The starting design is a 63-residue helical minibinder set against a polyketide cyclase/dehydrase/lipid transport protein from Pseudonocardiaceae. All structures and binding effects described here are computed, and none has been measured.

Target sequence: MRLSTDLAAAPEDVWRHVTSFAGINDELRPLLSMTVPPALRGRAALDAAAPAVPVRLGRSVLLLFGVLPVECDDIGLVEFEPPHRFLERSRMLTADVWEHERTVAPLPAGHCRVTDRVRFHARFPPAGLVLGWTVPRLFRHRHARLAARFGRSPAVS

Starting design: GLREEIREAVRAFKETGDLDGFLAAYARMGARFRDAGDLERFQLFVQLFFAEAIRQFLGDDDD

Predicted complex (target, then binder):
């Protein structure tokens, strides 16, 4: 899965947002939320200090409607290149491989392009079909939320 | 079938906002897999519930 959206905001502002749990949860609302891993409580964002990678950030639970656990994300950060790129490599209850790359690339007029690339391997075949359906739709929603927050860039090329 | 029950539970919650009723329906439907100890099927049930919530709340071609 690969998805790009052009935003009418500075790359640095978007980067700060998308590397915080508050920003991640703004992308997921109103359907989902993620809990902050216990080791990161009191640190609301990764962008304030570039962590030495690779690092395990800990477990986050995905909650449907804020209450119903639907997944657990054992978050690993493999590459972290602020302010424009990270690579997550995680394990989930439904996937033994979850790789998520996000880039925030500058565009003219001080705008930016957010690109998400996701690769996964499901732990069992029926989960693969469901993930293949849900993952693109979740990331489309996340990008729609970013566009609502930052505005869409009107012109590229 | 189970897919129909999931669809109705999500639809009812979307229409009424009755979270307690939603969680009760989820627990009732999931008990079979939990009682059997079939973790993979239980997790698949959870994911089907999640997928249906996506379909009804975020919109899809079926909507």
């Amino acid at each position: 899965m690969r998805l790009s959206t052009d935003l009418a905001a500075a790359p640095e502002d978007v980067w700060r947002h998308v590397t915080s749990f508050a920003g991640i949860n703004d992308e997921l609302r109103p359907l989902l939320s993620m809990t902050v891993p216990p080791a990161l409580r009191g640190r609301a964002a990764l962008d304030a200090a570039a962590p030495a990678v690779p690092v395990r950030l800990g477990r986050s639970v995905l909650l449907l409607f804020g209450v119903l656990p639907v997944e657990c994300d054992d978050i690993g950060l493999v590459e972290f290149e602020p302010p424009h790129r990270f690579l997550e490599r995680s394990r989930m209850l439904t996937a033994d491989v979850w790789e998520h790359e996000r880039t925030v690339a500058p565009l003219p007029a001080g705008h930016c392009r957010v690109t998400d690339r996701v690769r996964f391997h499901a732990r069992f075949p029926p989960a693969g079909l469901v993930l293949g359906w849900t993952v693109p739709r979740l990331f489309r929603h996340r990008h729609a939320r970013l566009a609502a927050r930052f505005g869409r860039s009107p012109a590229v090329s | 079938g189970l897919r129909e029950e999931i669809r109705e539970a999500v639809r009812a919650f979307k229409e009424t906002g009755d979270l307690d009723g939603f969680l009760a329906a989820y627990a009732r439907m999931g008990a079979r897999f939990r009682d059997a100890g079939d973790l993979e099927r239980f997790q698949l049930f959870v994911q089907l519930f999640f997928a249906e919530a996506i379909r009804q709340f975020l919109g899809d071609d079926d909507d």

The binder's third helix makes most of the contact, lying along a largely hydrophobic surface that includes target L31, L32, V70, V130, W133 and L138. Its first two helices meet target F65, V67 and L68. Each round tests swaps in the binder against the incumbent, the best design so far.

## Round 1: position 22

Is predicted binding worse or better with F22I?

Result: Better, most likely, and the variant becomes the incumbent. In helix 2, isoleucine touches target F65 and L68 just as phenylalanine did. Binder L23 now reaches target L68, binder F49 meets target L64, and binder Y26 hydrogen-bonds to the backbone of target P69, although binder I54 and F57 lose target L31. The smaller side chain may let its neighbours settle closer.

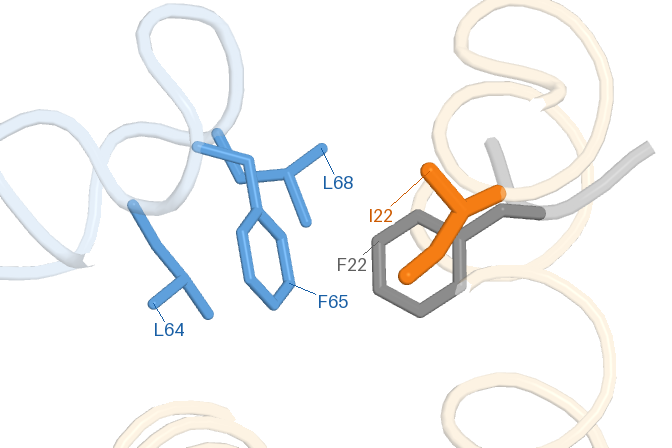
F22I beside target L64, F65 and L68, with the old side chain gray, the new one orange and target residues blue. The close-ups each come from a single predicted structure, whose polar contacts are dashed; a bond that most other predictions lack is treated as absent in the text.

## Round 2: position 43

Is Q43S predicted to help, hurt or be neutral?

Result: Neutral, so the incumbent stays. The helix 3 glutamine touches target L93 and F124, while serine keeps only F124. Binder Y26 gains side-chain contact with target P69. Glutamine's extra reach appears to matter little.

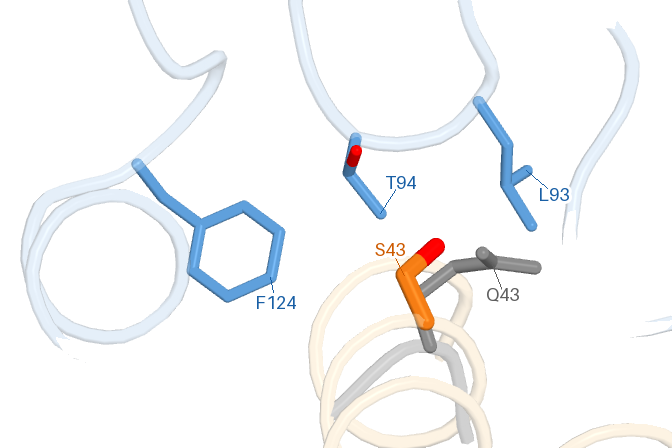
Q43S with target L93, T94 and F124.

## Round 3: position 58

Is L58I predicted to improve on the incumbent?

Result: No, it is roughly equal and is not kept. Near the end of helix 3, leucine touches target L31 and H141. Isoleucine retains H141, and binder F50 picks up L31, perhaps making up the difference.

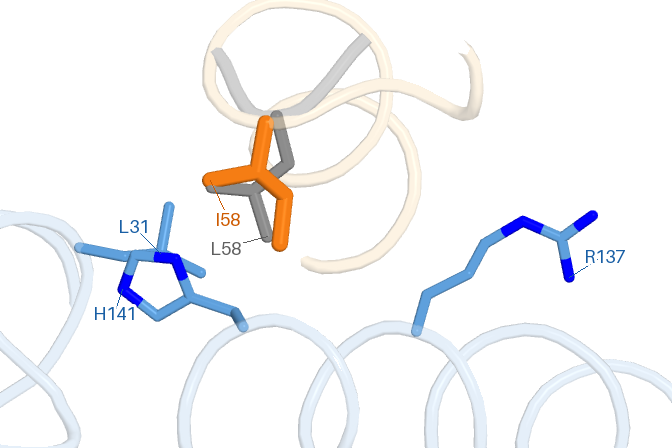
L58I with target L31, R137 and H141.

## Round 4: position 58

Is L58K expected to bind less or more avidly than the incumbent?

Result: Far less avidly, and it is discarded. The variant has no reliable modelled placement to compare with leucine's contacts at target L31 and H141. Since isoleucine is tolerated, the likely problem is a charge where the surface suits a hydrophobic group.

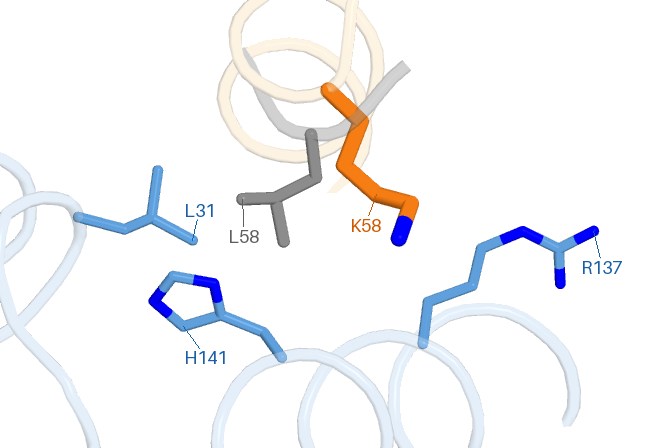
L58K, overlaid on the incumbent's pose, with target L31, R137 and H141.

## Round 5: position 54

Does I54F make predicted binding worse or better?

Result: Worse, most likely, so isoleucine stays. It rests in helix 3 against target W133, T134 and R137. Phenylalanine gives up T134 and adds L31, L138 and H141, while binder L19 loses target V67. The ring touches more of the target, but its bulk may shift the binder out of its best fit.

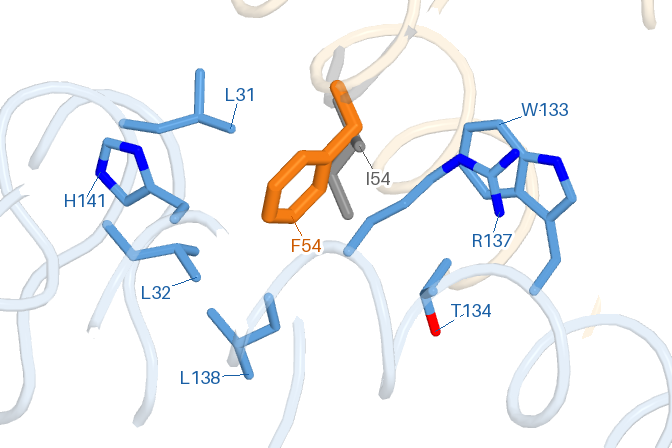
I54F with target L31, W133, T134, R137, L138 and H141.

## Round 6: position 53

How does A53I rate in prediction: helpful, harmful or neutral?

Result: Very harmful, and it is dropped. The helix 3 alanine sits against target L64 and F65, and with isoleucine no dependable complex emerges. There is probably too little room for a branched side chain.

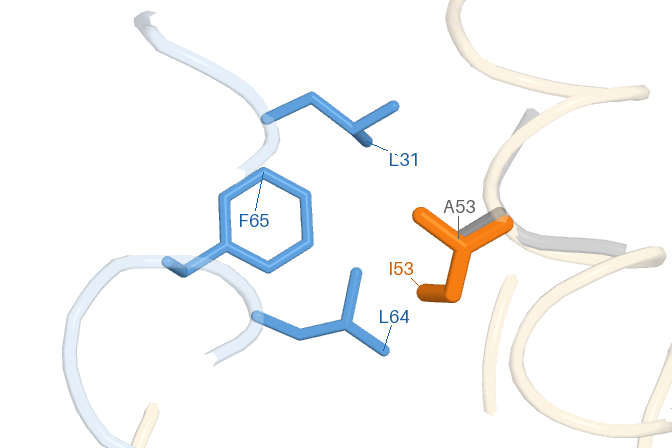
A53I with target L31, L64 and F65.

## Round 7: position 51

Is A51L a predicted improvement on the incumbent?

Result: No, it is a step backward and is set aside. Alanine touches only target W133, whereas leucine also reaches V130 and T134. The added contacts do not explain the decline, though leucine may hold helix 3 away from the target's helix.

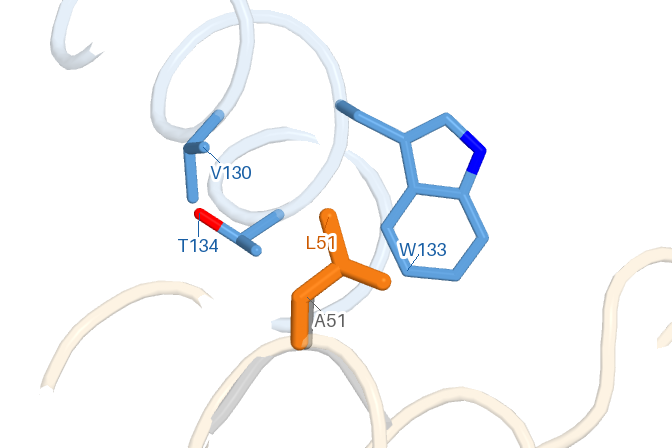
A51L with target V130, W133 and T134.

## Round 8: positions 46 and 50

With V46F and F50D together, is modelled binding less or more avid?

Result: Far less avid, so neither is kept. In the incumbent's helix 3, V46 touches target V70, and F50 lies against target L32, L64 and V70. The variant cannot be placed with any certainty. Burying aspartate among hydrophobic residues should be costly, and phenylalanine at 46 may crowd the site, but the effects cannot be separated.

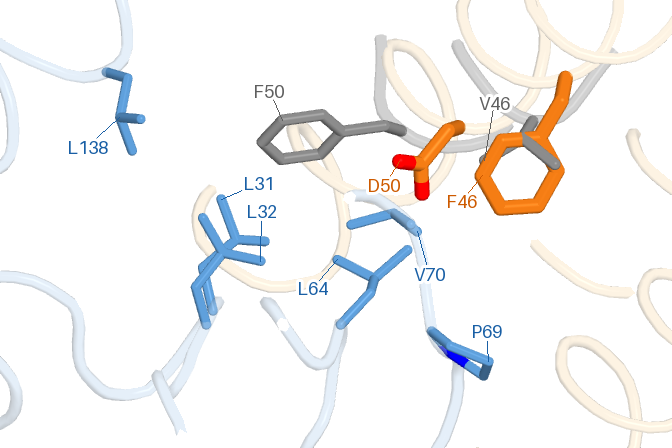
V46F and F50D, overlaid on the incumbent's pose, with target L32, L64 and V70.

## Round 9: position 54

Is binding expected to get worse or better with I54V?

Result: Better, most likely, making this the new incumbent. Valine keeps target W133 and R137 but lets go of T134. Binder F50 gains target L31 and T134, and binder Y26 gains side-chain contact with target P69. Taken with I54F, this suggests that a compact residue here leaves room for the surrounding interface to fit.

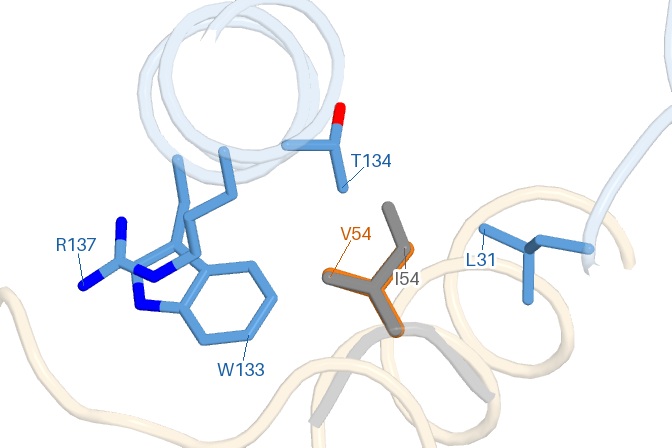
I54V with target L31, W133, T134 and R137.

## Round 10: positions 22 and 47

Is I22L with Q47A predicted to help, hurt or be neutral?

Result: It hurts greatly, and the incumbent stands. Leucine at 22 still touches target F65 and L68. The helix 3 glutamine at 47 now lies against target T94, A127 and V130 and hydrogen-bonds to the A127 backbone, whereas alanine keeps only V130. That loss is a plausible cause, but neither swap is tested alone.

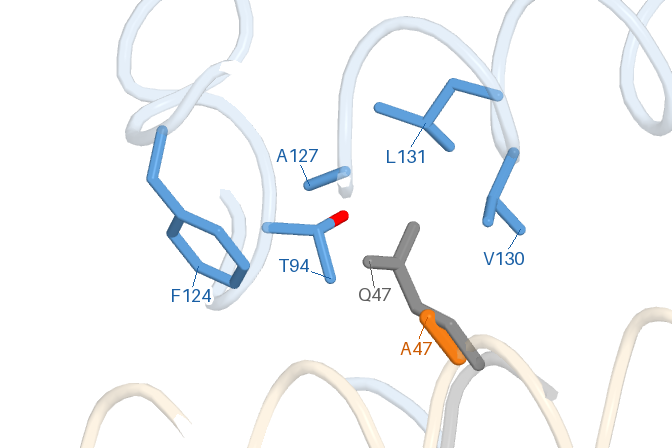
Q47A with target T94, A127 and V130.

## Round 11: position 13

Does F13Y improve on the incumbent's predicted binding?

Result: No, the two are roughly equal, and phenylalanine stays. Either ring in helix 1 contacts target F65, and the added hydroxyl makes no evident new interaction.

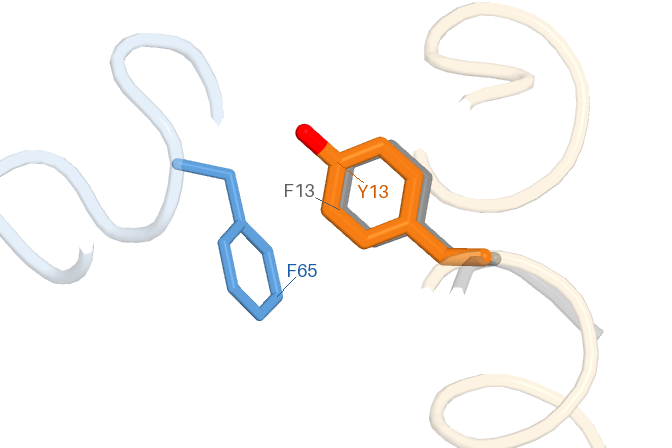
F13Y with target F65.

## Round 12: positions 22 and 47

Is I22P with Q47A expected to bind less or more avidly?

Result: Far less avidly, and both are discarded. No trustworthy binding geometry is found. Proline could disrupt helix 2 where it meets target F65 and L68, while alanine again removes glutamine's reach toward target T94 and A127. Either or both could be responsible.

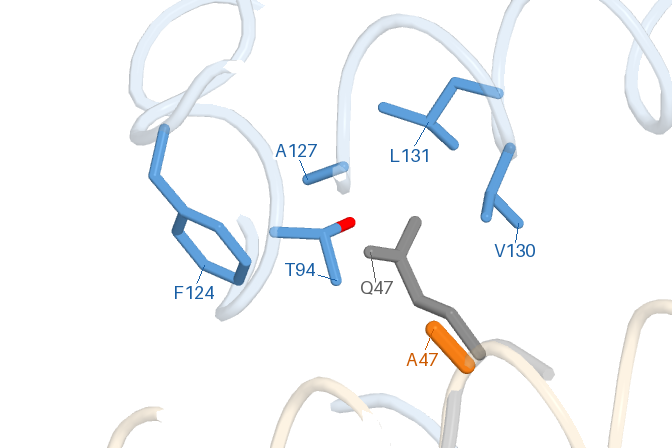
Q47A with target T94, F124, A127 and V130.

## Round 13: position 47

Does predicted binding get worse or better with Q47L?

Result: Better, most likely, and the variant takes over as incumbent. Leucine gives up the hydrogen bond, keeps target T94, A127 and V130, and adds F124. Among other shifts, binder L58 gains target L138, while binder E40 loses target F124. Filling this mostly nonpolar patch appears to be worth more than the hydrogen bond.

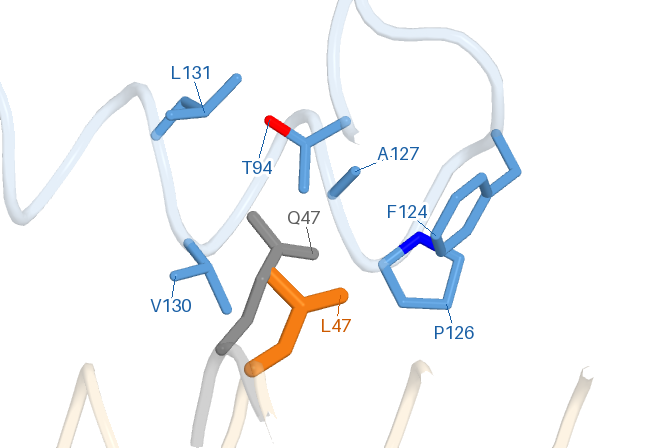
Q47L with target T94, F124, A127 and V130.

## Round 14: positions 13 and 19

Are F13Y and L19K together predicted to help, hurt or be neutral?

Result: They help, and both are carried forward. Tyrosine keeps target F65, and lysine in helix 2 touches target V67 as leucine did, presumably through its hydrocarbon stem. Binder L47 loses target T94. These contacts do not explain the gain. F13Y was neutral in an earlier design, which points toward L19K, but that swap is never tested alone.

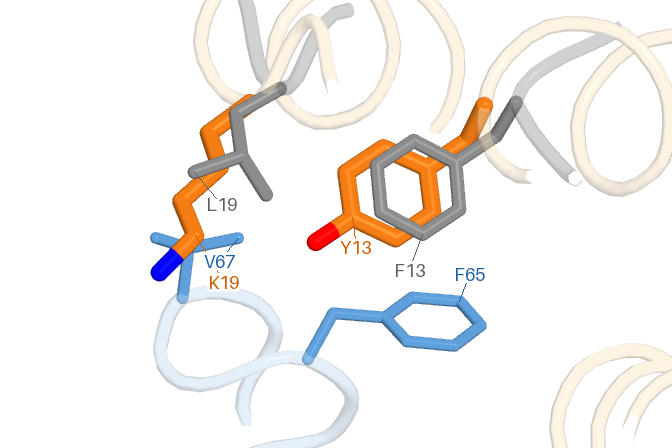
F13Y and L19K with target F65 and V67.

## Round 15: position 44

Is L44I a predicted improvement on the incumbent?

Result: No, it is roughly equal, and leucine remains. This helix 3 leucine rests on target P126, which isoleucine only grazes. The contact seems to contribute little.

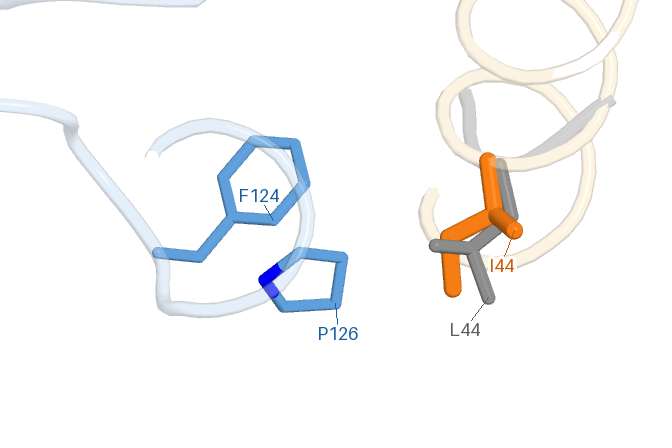
L44I with target F124 and P126.

## Round 16: position 47

Is L47H modelled to bind less or more avidly than the incumbent?

Result: Less avidly, so it is not adopted. Histidine keeps target A127 and V130 and trades F124 for T94 and L131. Binder F50 and L58 both lose target L138. A rigid, polar ring probably suits this patch less well than leucine.

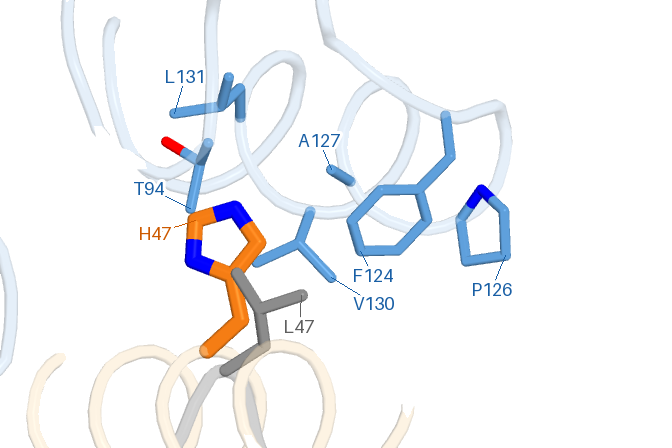
L47H with target T94, F124, A127, V130 and L131.

## The final design

The best design overall comes from round 14 and carries F13Y, L19K, F22I, Q47L and I54V. Its predicted binding is far better than the starting design's, and its interface is modelled with confidence.

Final design: GLREEIREAVRAYKETGDKDGILAAYARMGARFRDAGDLERFQLFVLLFFAEAVRQFLGDDDD

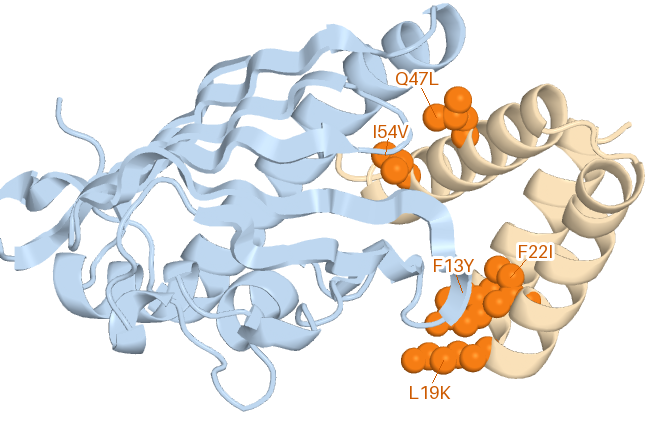
The final complex, with the target pale blue, the binder pale orange and the side chains that differ from the start as orange spheres.

## What this target wants

The predictions favor a hydrophobic face on helix 3 with carefully sized side chains. Binder L47 fills the patch at target F124, A127 and V130, and compact V54 meets target W133, T134 and R137. Alanine is preferred at 51 and 53, and leucine or isoleucine at 58. Binder F50 lies against target L32, L64, T134 and L138, though it is never changed alone.

At target F65, V67 and L68, the favored design has isoleucine at binder position 22, an aromatic ring at 13 and lysine at 19, the last supported only alongside Y13. Positions 43 and 44 tolerate the swaps tried.

The predictions argue against extra bulk at 51, 53 and 54, lysine at 58 and histidine at 47. Paired swaps also cast doubt on aspartate at 50, phenylalanine at 46, alanine at 47, and leucine or proline at 22. On this surface, a close fit appears to count for more than touching additional residues.